The target is an anti-sigma factor antagonist from Actinoplanes.

Target sequence: MLPAPLWSAQVAAHDHTHTVTITGELDLHGADALRLLLIAELDTGDLSTVIADLADVTFLDSAALGALIRAYQHADDTGRQFLVRNPSRPVQRILEITGVNDILNPPADIKE

Starting nanobody, numbered sequentially along the chain: EVQLVESGGGLVQAGGSLRLSCVASGITISKYFMAWYRQPPGNERDWVATIGGDKKAYADSVKGRFTVSRDNAKNTLYLQMNSLEPEDTATYYCWDLDDDIWGQGTLVTVSS

Modelled complex:
């Protein structure tokens, strides 16, 4: 019996950008589901960009980070863009100490 | 099977330069997120630099002195280390973020 998911996601579309707002704790248990969700959004026709909005993410481990990295790579391979935005301070620290913050969440003066 | 083998470590005087290599097999390094970490004696591993796609990121302590790069023909990740300081003394590891695979490490000793 698997425990209930500790996270959820909602998708909103504006022009050619889909924003996936993620809520809760992202860990090994949810990493595959997150990866598949983000790739499915990236494979949607008529878009150029998927943004993962992390404002309500309270926990992120290395497995969940891997899901974000694979989404980025999929976007790069298919001529699209993947970004993360609004990480909480603890989540931003994880992105920084793994060296992916400036790549996945570039500075505010470079908006996409 | 993914394998990473670091080399190029050694003893160098403060102010000197050294280039580390990480030869990869089982992956095409040009498509992957790859990183350098270092573990100073008696301390935990610290992030040094990350390369993903055509983007690079550096820890504040090495920015301007270290450069991460790769040679796709040789499937090799490099870390060019300039203006070395005794505080740079550590075992340096390359890390395949995509597969969570680490190399064996190469020791760099910077003498004052």
């Amino acid at each position: 019996m698997l425990p209930a998911p500790l996270w959820s996601a909602q998708v909103a579309a504006h022009d050619h950008t889909h924003t996936v707002t993620i809520t809760g704790e992202l860990d090994l248990h949810g990493a595959d589901a997150l990866r598949l969700l983000l790739i499915a959004e990236l494979d949607t026709g008529d878009l150029s960009t998927v943004i993962a909005d992390l404002a309500d993410v309270t926990f992120l481990d290395s497995a969940a980070l891997g899901a974000l990295i694979r989404a980025y790579q999929h976007a790069d391979d298919t001529g699209r863009q993947f970004l993360v935005r609004n990480p909480s301070r603890p989540v931003q620290r994880i992105l920084e100490i793994t060296g992916v913050n400036d790549i996945l969440n570039p500075p505010a003066d470079i908006k996409e | 099977e993914v394998q990473l083998v670091e080399s190029g470590g050694g003893l160098v005087q403060a102010g000197g330069s050294l280039r580390l290599s990480c030869v990869a097999s089982g992956i095409t390094i040009s498509k992957y997120f790859m990183a350098w970490y270092r573990q100073p004696p008696g301390n935990e591993r610290d992030w040094v630099a990350t390369i993903g796609g055509d983007k690079k990121a550096y820890a504040d302590s090495v920015k301007g002195r270290f450069t991460v790069s790769r040679d796709n023909a040789k499937n090799t990740l490099y870390l060019q280390m300039n203006s070395l300081e005794p505080e740079d003394t550590a075992t340096y590891y390359c890390w395949d973020l995509d597969d969570d695979i680490w190399g064996q490490g190469t020791l760099v000793t910077v003498s004052s």

Every structure and binding effect here is predicted by computation, not measured in a laboratory.

We begin with T50→L in CDR2 and D98→W in CDR3, which leave the nanobody a far weaker predicted binder. Originally, T50 hydrogen-bonds to the target's T98 backbone and rests against its G99, while D98 hydrogen-bonds to its R70 and Q73. Both replacements are bulkier and greasier, but no reliable pose emerges, and either could be responsible.

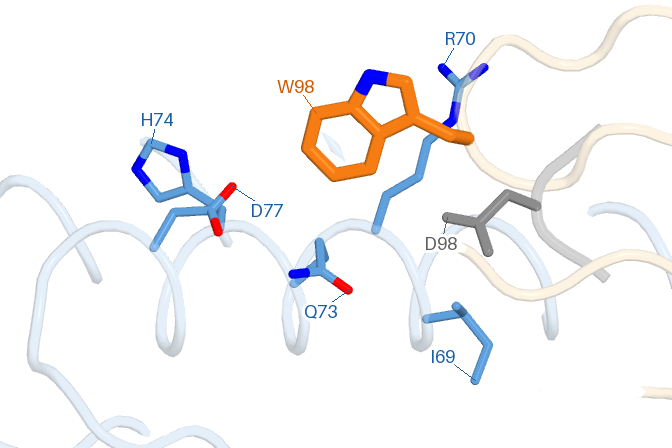
D98→W beside target I69, R70, Q73, H74 and D77, with the old side chain gray, the new one orange and target residues blue. Here and below, any dashes link polar atoms that lie close in one sampled model; some don't hold up in repeat predictions, and the text doesn't count them.

T50→Y, on its own, is predicted to destabilize the complex severely, and the model cannot place the binder with confidence. A large ring probably has no room where threonine nestles against the target's backbone.

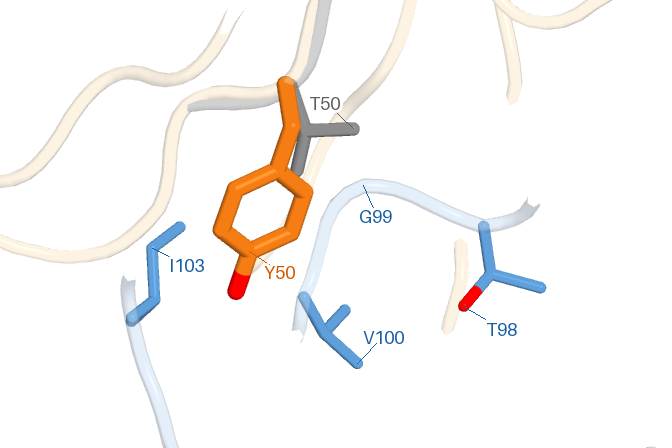
T50→Y laid onto the earlier design's pose, with target T98, G99, V100 and I103.

The swaps Y32→F in CDR1 and K55→R in CDR2 spare predicted affinity without improving it, so we keep the parent sequence. Either ring only grazes target Q73, and arginine lies against target I103 as lysine does. These conservative changes preserve much the same contacts.

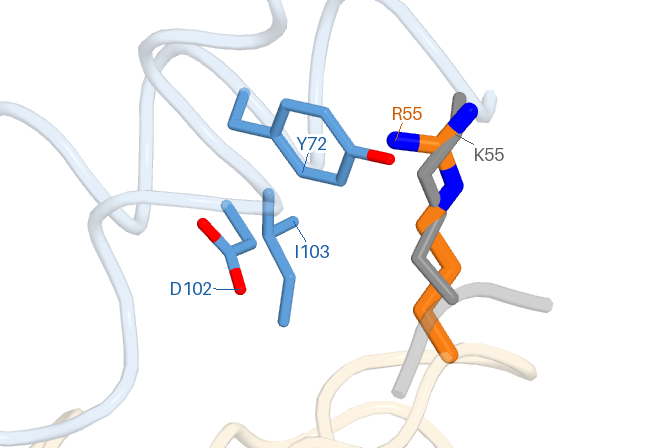
K55→R with target Y72, D102 and I103.

T50→Q leaves a much weaker binder in the prediction, with no dependable pose. Glutamine can donate a hydrogen bond, but it is longer than threonine, so polarity alone seems insufficient beside target T98.

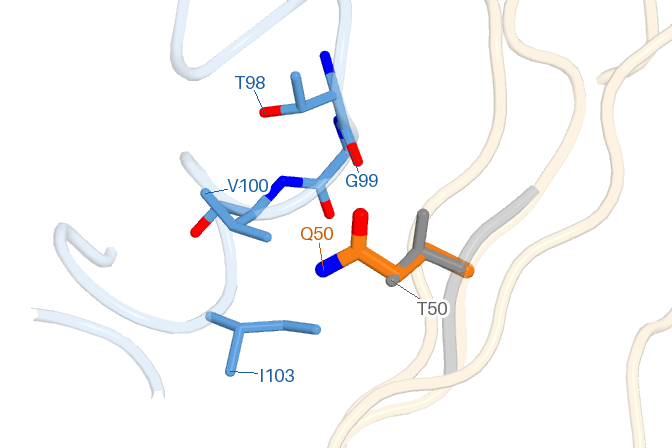
T50→Q placed on the earlier design's pose, with target T98, G99, V100 and I103.

Pairing G52→R in CDR2 with L97→I in CDR3 destabilizes the modelled complex. In the parent sequence, G52 brushes target Y72 and I103, and L97 sits against target I69. Arginine may crowd the interface, or isoleucine may fit differently; the pose is too uncertain to say.

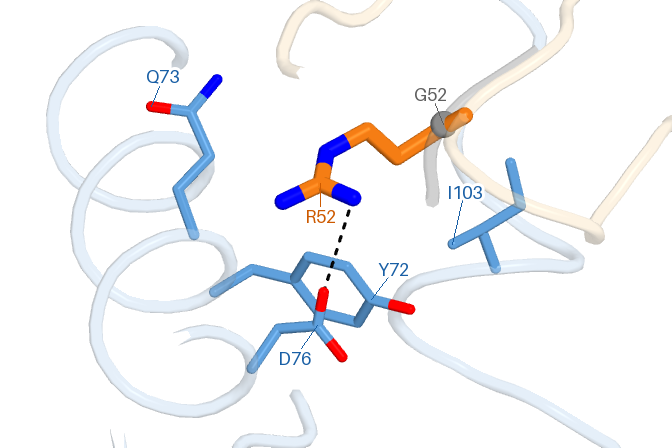
G52→R with target Y72, Q73, D76 and I103.

The Y32→R swap boosts predicted affinity and gives us a new parent sequence. Both side chains just skim target Q73, so the contacts do not explain the gain.

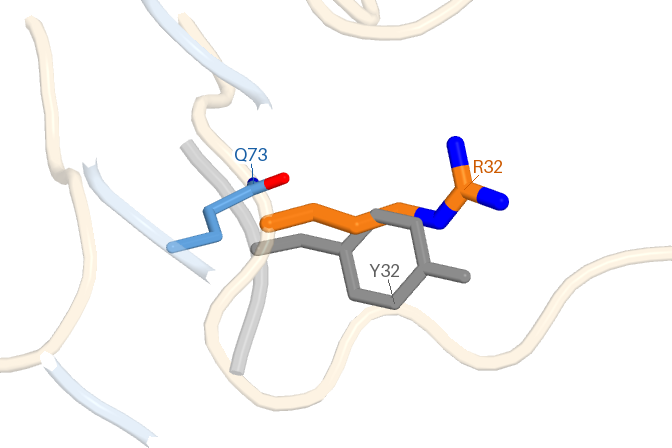
Y32→R with target Q73.

F33→M in CDR1, together with D98→L, leaves a weaker predicted binder, and we discard both. The F33 ring covers target I69, Y72, Q73, V100 and I103; methionine loses I103 and meets Q73 through a backbone hydrogen bond. Leucine trades the hydrogen bonds of D98 for packing against target G66, I69 and R70.

Elsewhere, the binder's G52 gains a backbone bond to target Y72, its T50 switches its bond from target T98 to G99, and its framework W47 loses target I97 and T98. The interface appears to shift into a poorer fit.

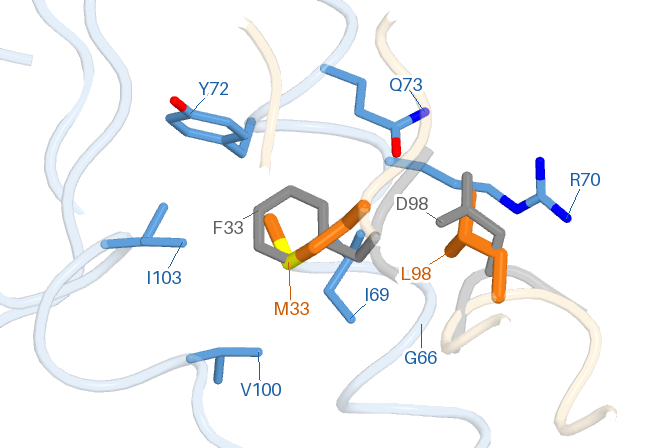
F33→M and D98→L with target G66, I69, R70, Y72, Q73, V100 and I103.

D98→N stabilizes the computed complex and joins the parent sequence. Asparagine keeps both the backbone hydrogen bond to target R70 and the bond to Q73. Since the contacts match, we can only infer that a neutral amide suits this spot better than a charge.

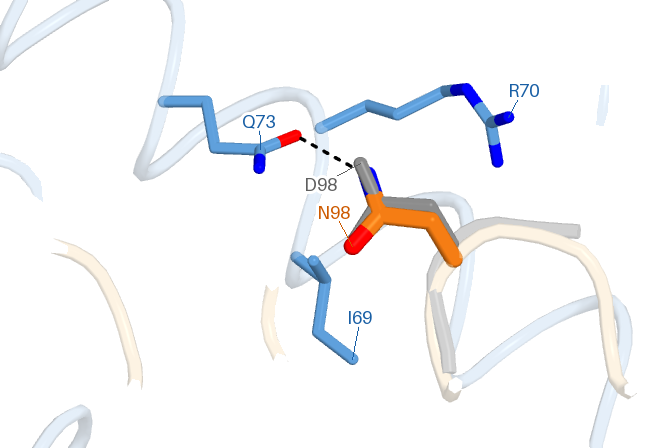
D98→N with target I69, R70 and Q73.

The A57→Y swap in CDR2 badly compromises predicted affinity. Alanine hardly reaches target G99 and D102, whereas tyrosine presses against D102 and I103. Meanwhile, the binder's K31 loses its salt bridge to target D77. The ring may be nudging the nanobody out of position.

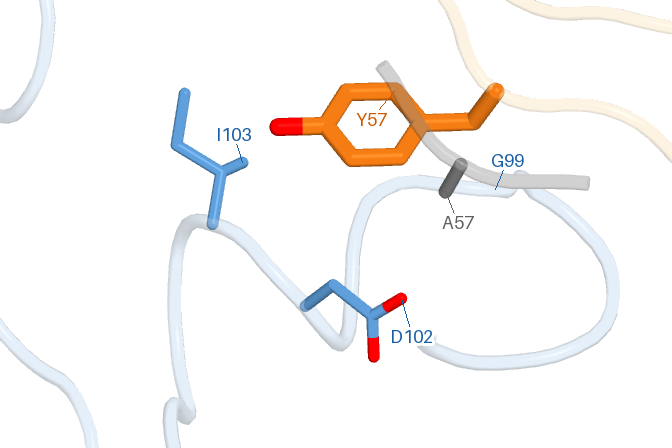
A57→Y with target G99, D102 and I103.

K55→F, combined with D100→S in CDR3, leaves a stronger predicted binder, and both carry forward. Phenylalanine extends lysine's contact with target I103 to G99 and D102. Serine hydrogen-bonds to target S62, which aspartate scarcely reaches, and the binder's W95 now meets S62 too.

These gains seem to outweigh the loss of the binder's K31 salt bridge, its L97 contact with target I69 and its N98 backbone bond to target R70. We cannot credit either swap alone.

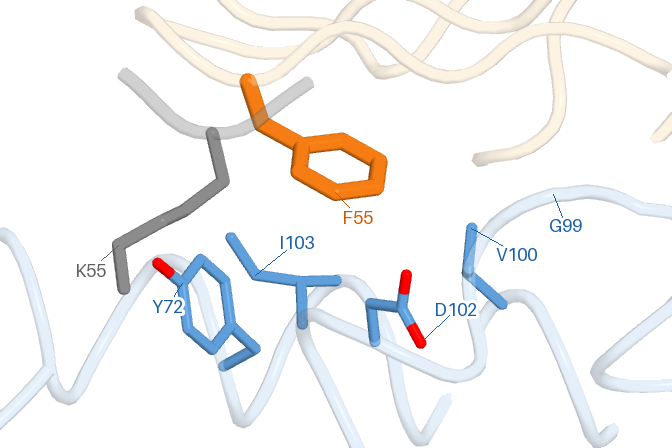
K55→F with target Y72, G99, V100, D102 and I103.

S100→Y strongly destabilizes the predicted complex. Tyrosine leans on target S62 and A63 but forfeits serine's hydrogen bond to S62, suggesting that extra surface is a poor substitute here.

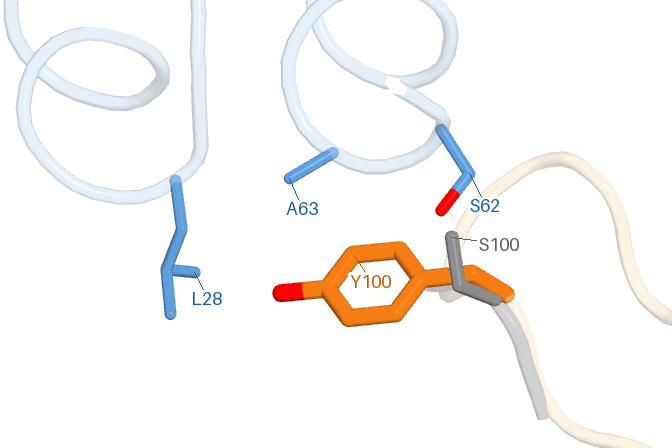
S100→Y with target L28, S62 and A63.

The S100→N swap compromises predicted affinity too, though less severely. Asparagine still hydrogen-bonds to target S62, so the bond is not the whole story; serine's small size may also matter.

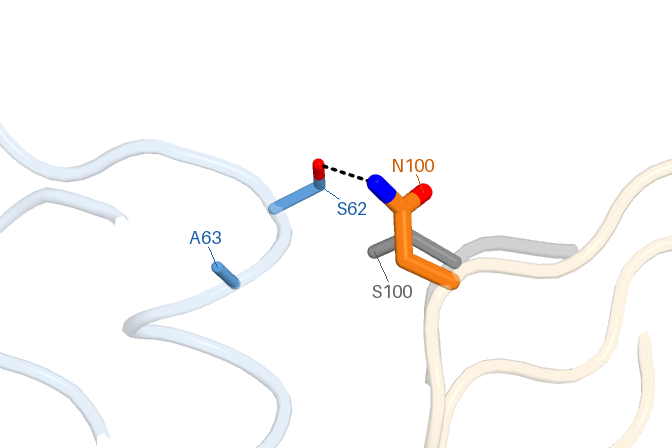
S100→N with target S62 and A63.

D99→L and S100→G, neighbors in CDR3, leave a far weaker predicted binder with no trustworthy pose. They remove the side chains that form a salt bridge to target R70 and a hydrogen bond to target S62, and glycine may also loosen the loop. The parent sequence stands.

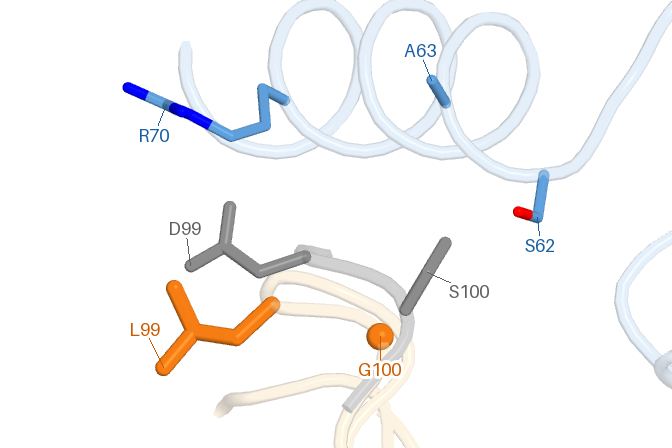
S100→G and D99→L with target S62, A63 and R70.

A57→S, with W95→H in CDR3, stabilizes the modelled complex, and this design becomes the parent sequence. Serine adds a hydrogen bond to the target's G99 backbone, while histidine gives up tryptophan's hold on target S62 and T98 and makes no lasting contact.

The binder's L97 now meets target T98 and its N98 regains the backbone bond to target R70, although its F55 slips off target G99. The added bond or the reduced bulk could be helping.

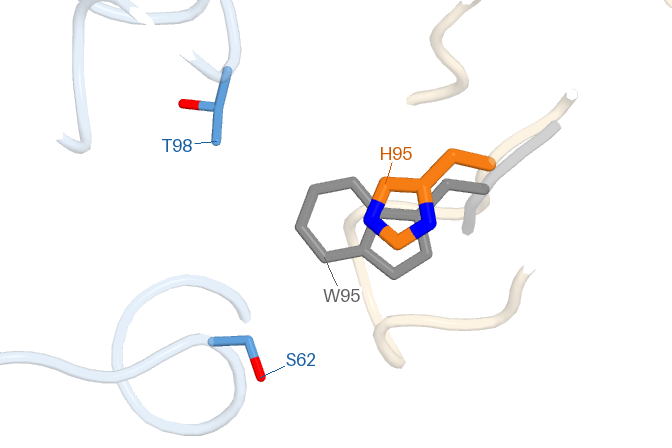
W95→H with target S62 and T98.

The S100→L swap sharply compromises predicted affinity. Like tyrosine, leucine exchanges the hydrogen bond for packing on target S62 and A63, and new contacts from the binder's F55 to target G99 and V100 do not compensate. This site again seems to prefer something small and polar.

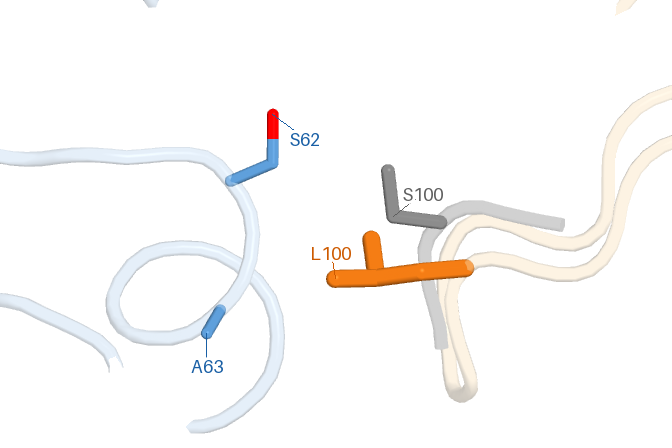
S100→L with target S62 and A63.

T50→V with L97→K leaves a much weaker predicted binder. Valine still touches target G99 but lacks threonine's hydroxyl for bonding to the T98 backbone. Lysine makes that bond instead, and extends leucine's contact with target T98 to I69 and V100.

Yet the binder's Y37, S57 and N98 lose hydrogen bonds to target I97, G99 and R70, respectively. The missing hydroxyl, a charge among hydrophobic residues, or both may be disrupting this network.

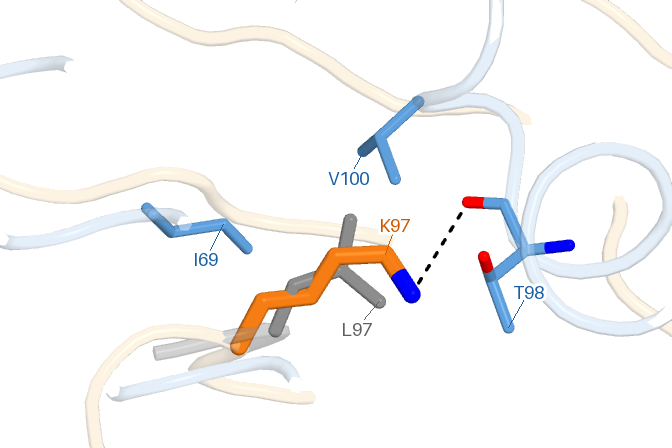
L97→K with target I69, T98 and V100.

D99→Q destabilizes the computed complex. Neutral glutamine loses the salt bridge to target R70 and finds no steady partner. The binder's F55 and L97 pick up target G99 and I69, and its R32 no longer sits near the like-charged R70, but the salt bridge appears to be worth more.

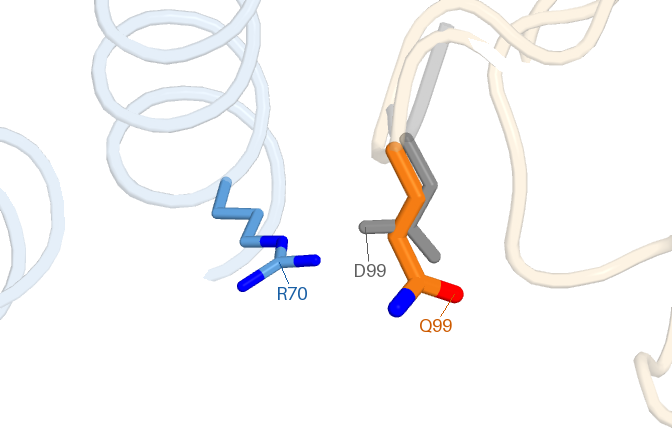
D99→Q with target R70.

The R32→H swap spares predicted affinity, and the parent sequence stays. Histidine only brushes target R70 and Q73, removing arginine's positive charge from beside R70, but the binder's N98 loses its backbone bond to that residue. The two effects may cancel.

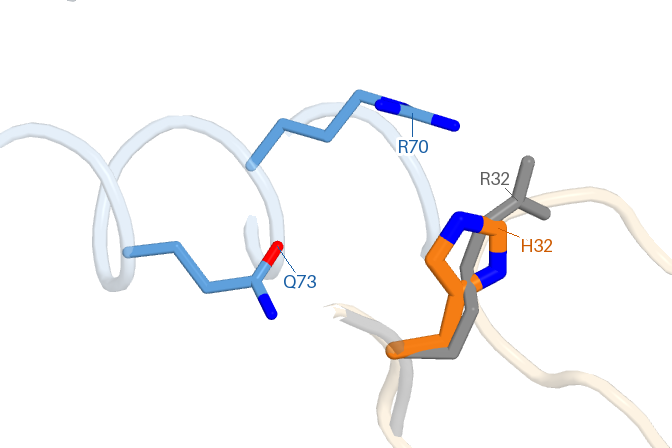
R32→H with target R70 and Q73.

The best design overall therefore carries Y32→R, K55→F, A57→S, W95→H, D98→N and D100→S. It is predicted to bind far better than the starting nanobody, with a confidently modelled interface.

Its sequence: EVQLVESGGGLVQAGGSLRLSCVASGITISKRFMAWYRQPPGNERDWVATIGGDFKSYADSVKGRFTVSRDNAKNTLYLQMNSLEPEDTATYYCHDLNDSIWGQGTLVTVSS

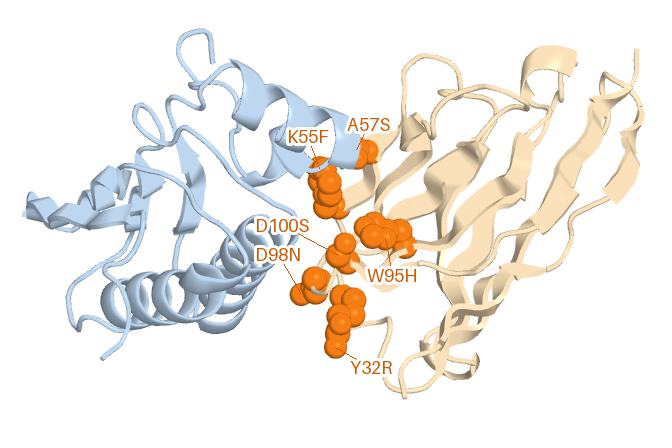
The whole final complex, with the target pale blue, the binder pale orange and side chains that differ from the start as orange spheres.

So what does this target want? The predictions favor hydrophobic cover for its largely helical surface: the binder's F33 over target I69, Y72, V100 and I103, its W47 against target I97 through G99, and its F55 on target D102 and I103. Along the target's exposed backbone at I97, T98 and G99, they favor hydroxyls from the binder's Y37, T50 and S57. Every design that replaces T50 fares far worse.

In CDR3, they favor a neutral amide at 98 for target Q73, an acid at 99 for target R70, and serine at 100 for target S62. They disfavor bulk at binder positions 50, 57 and 100, removing the charge at 99, and trading well-placed hydrogen bonds for more packing.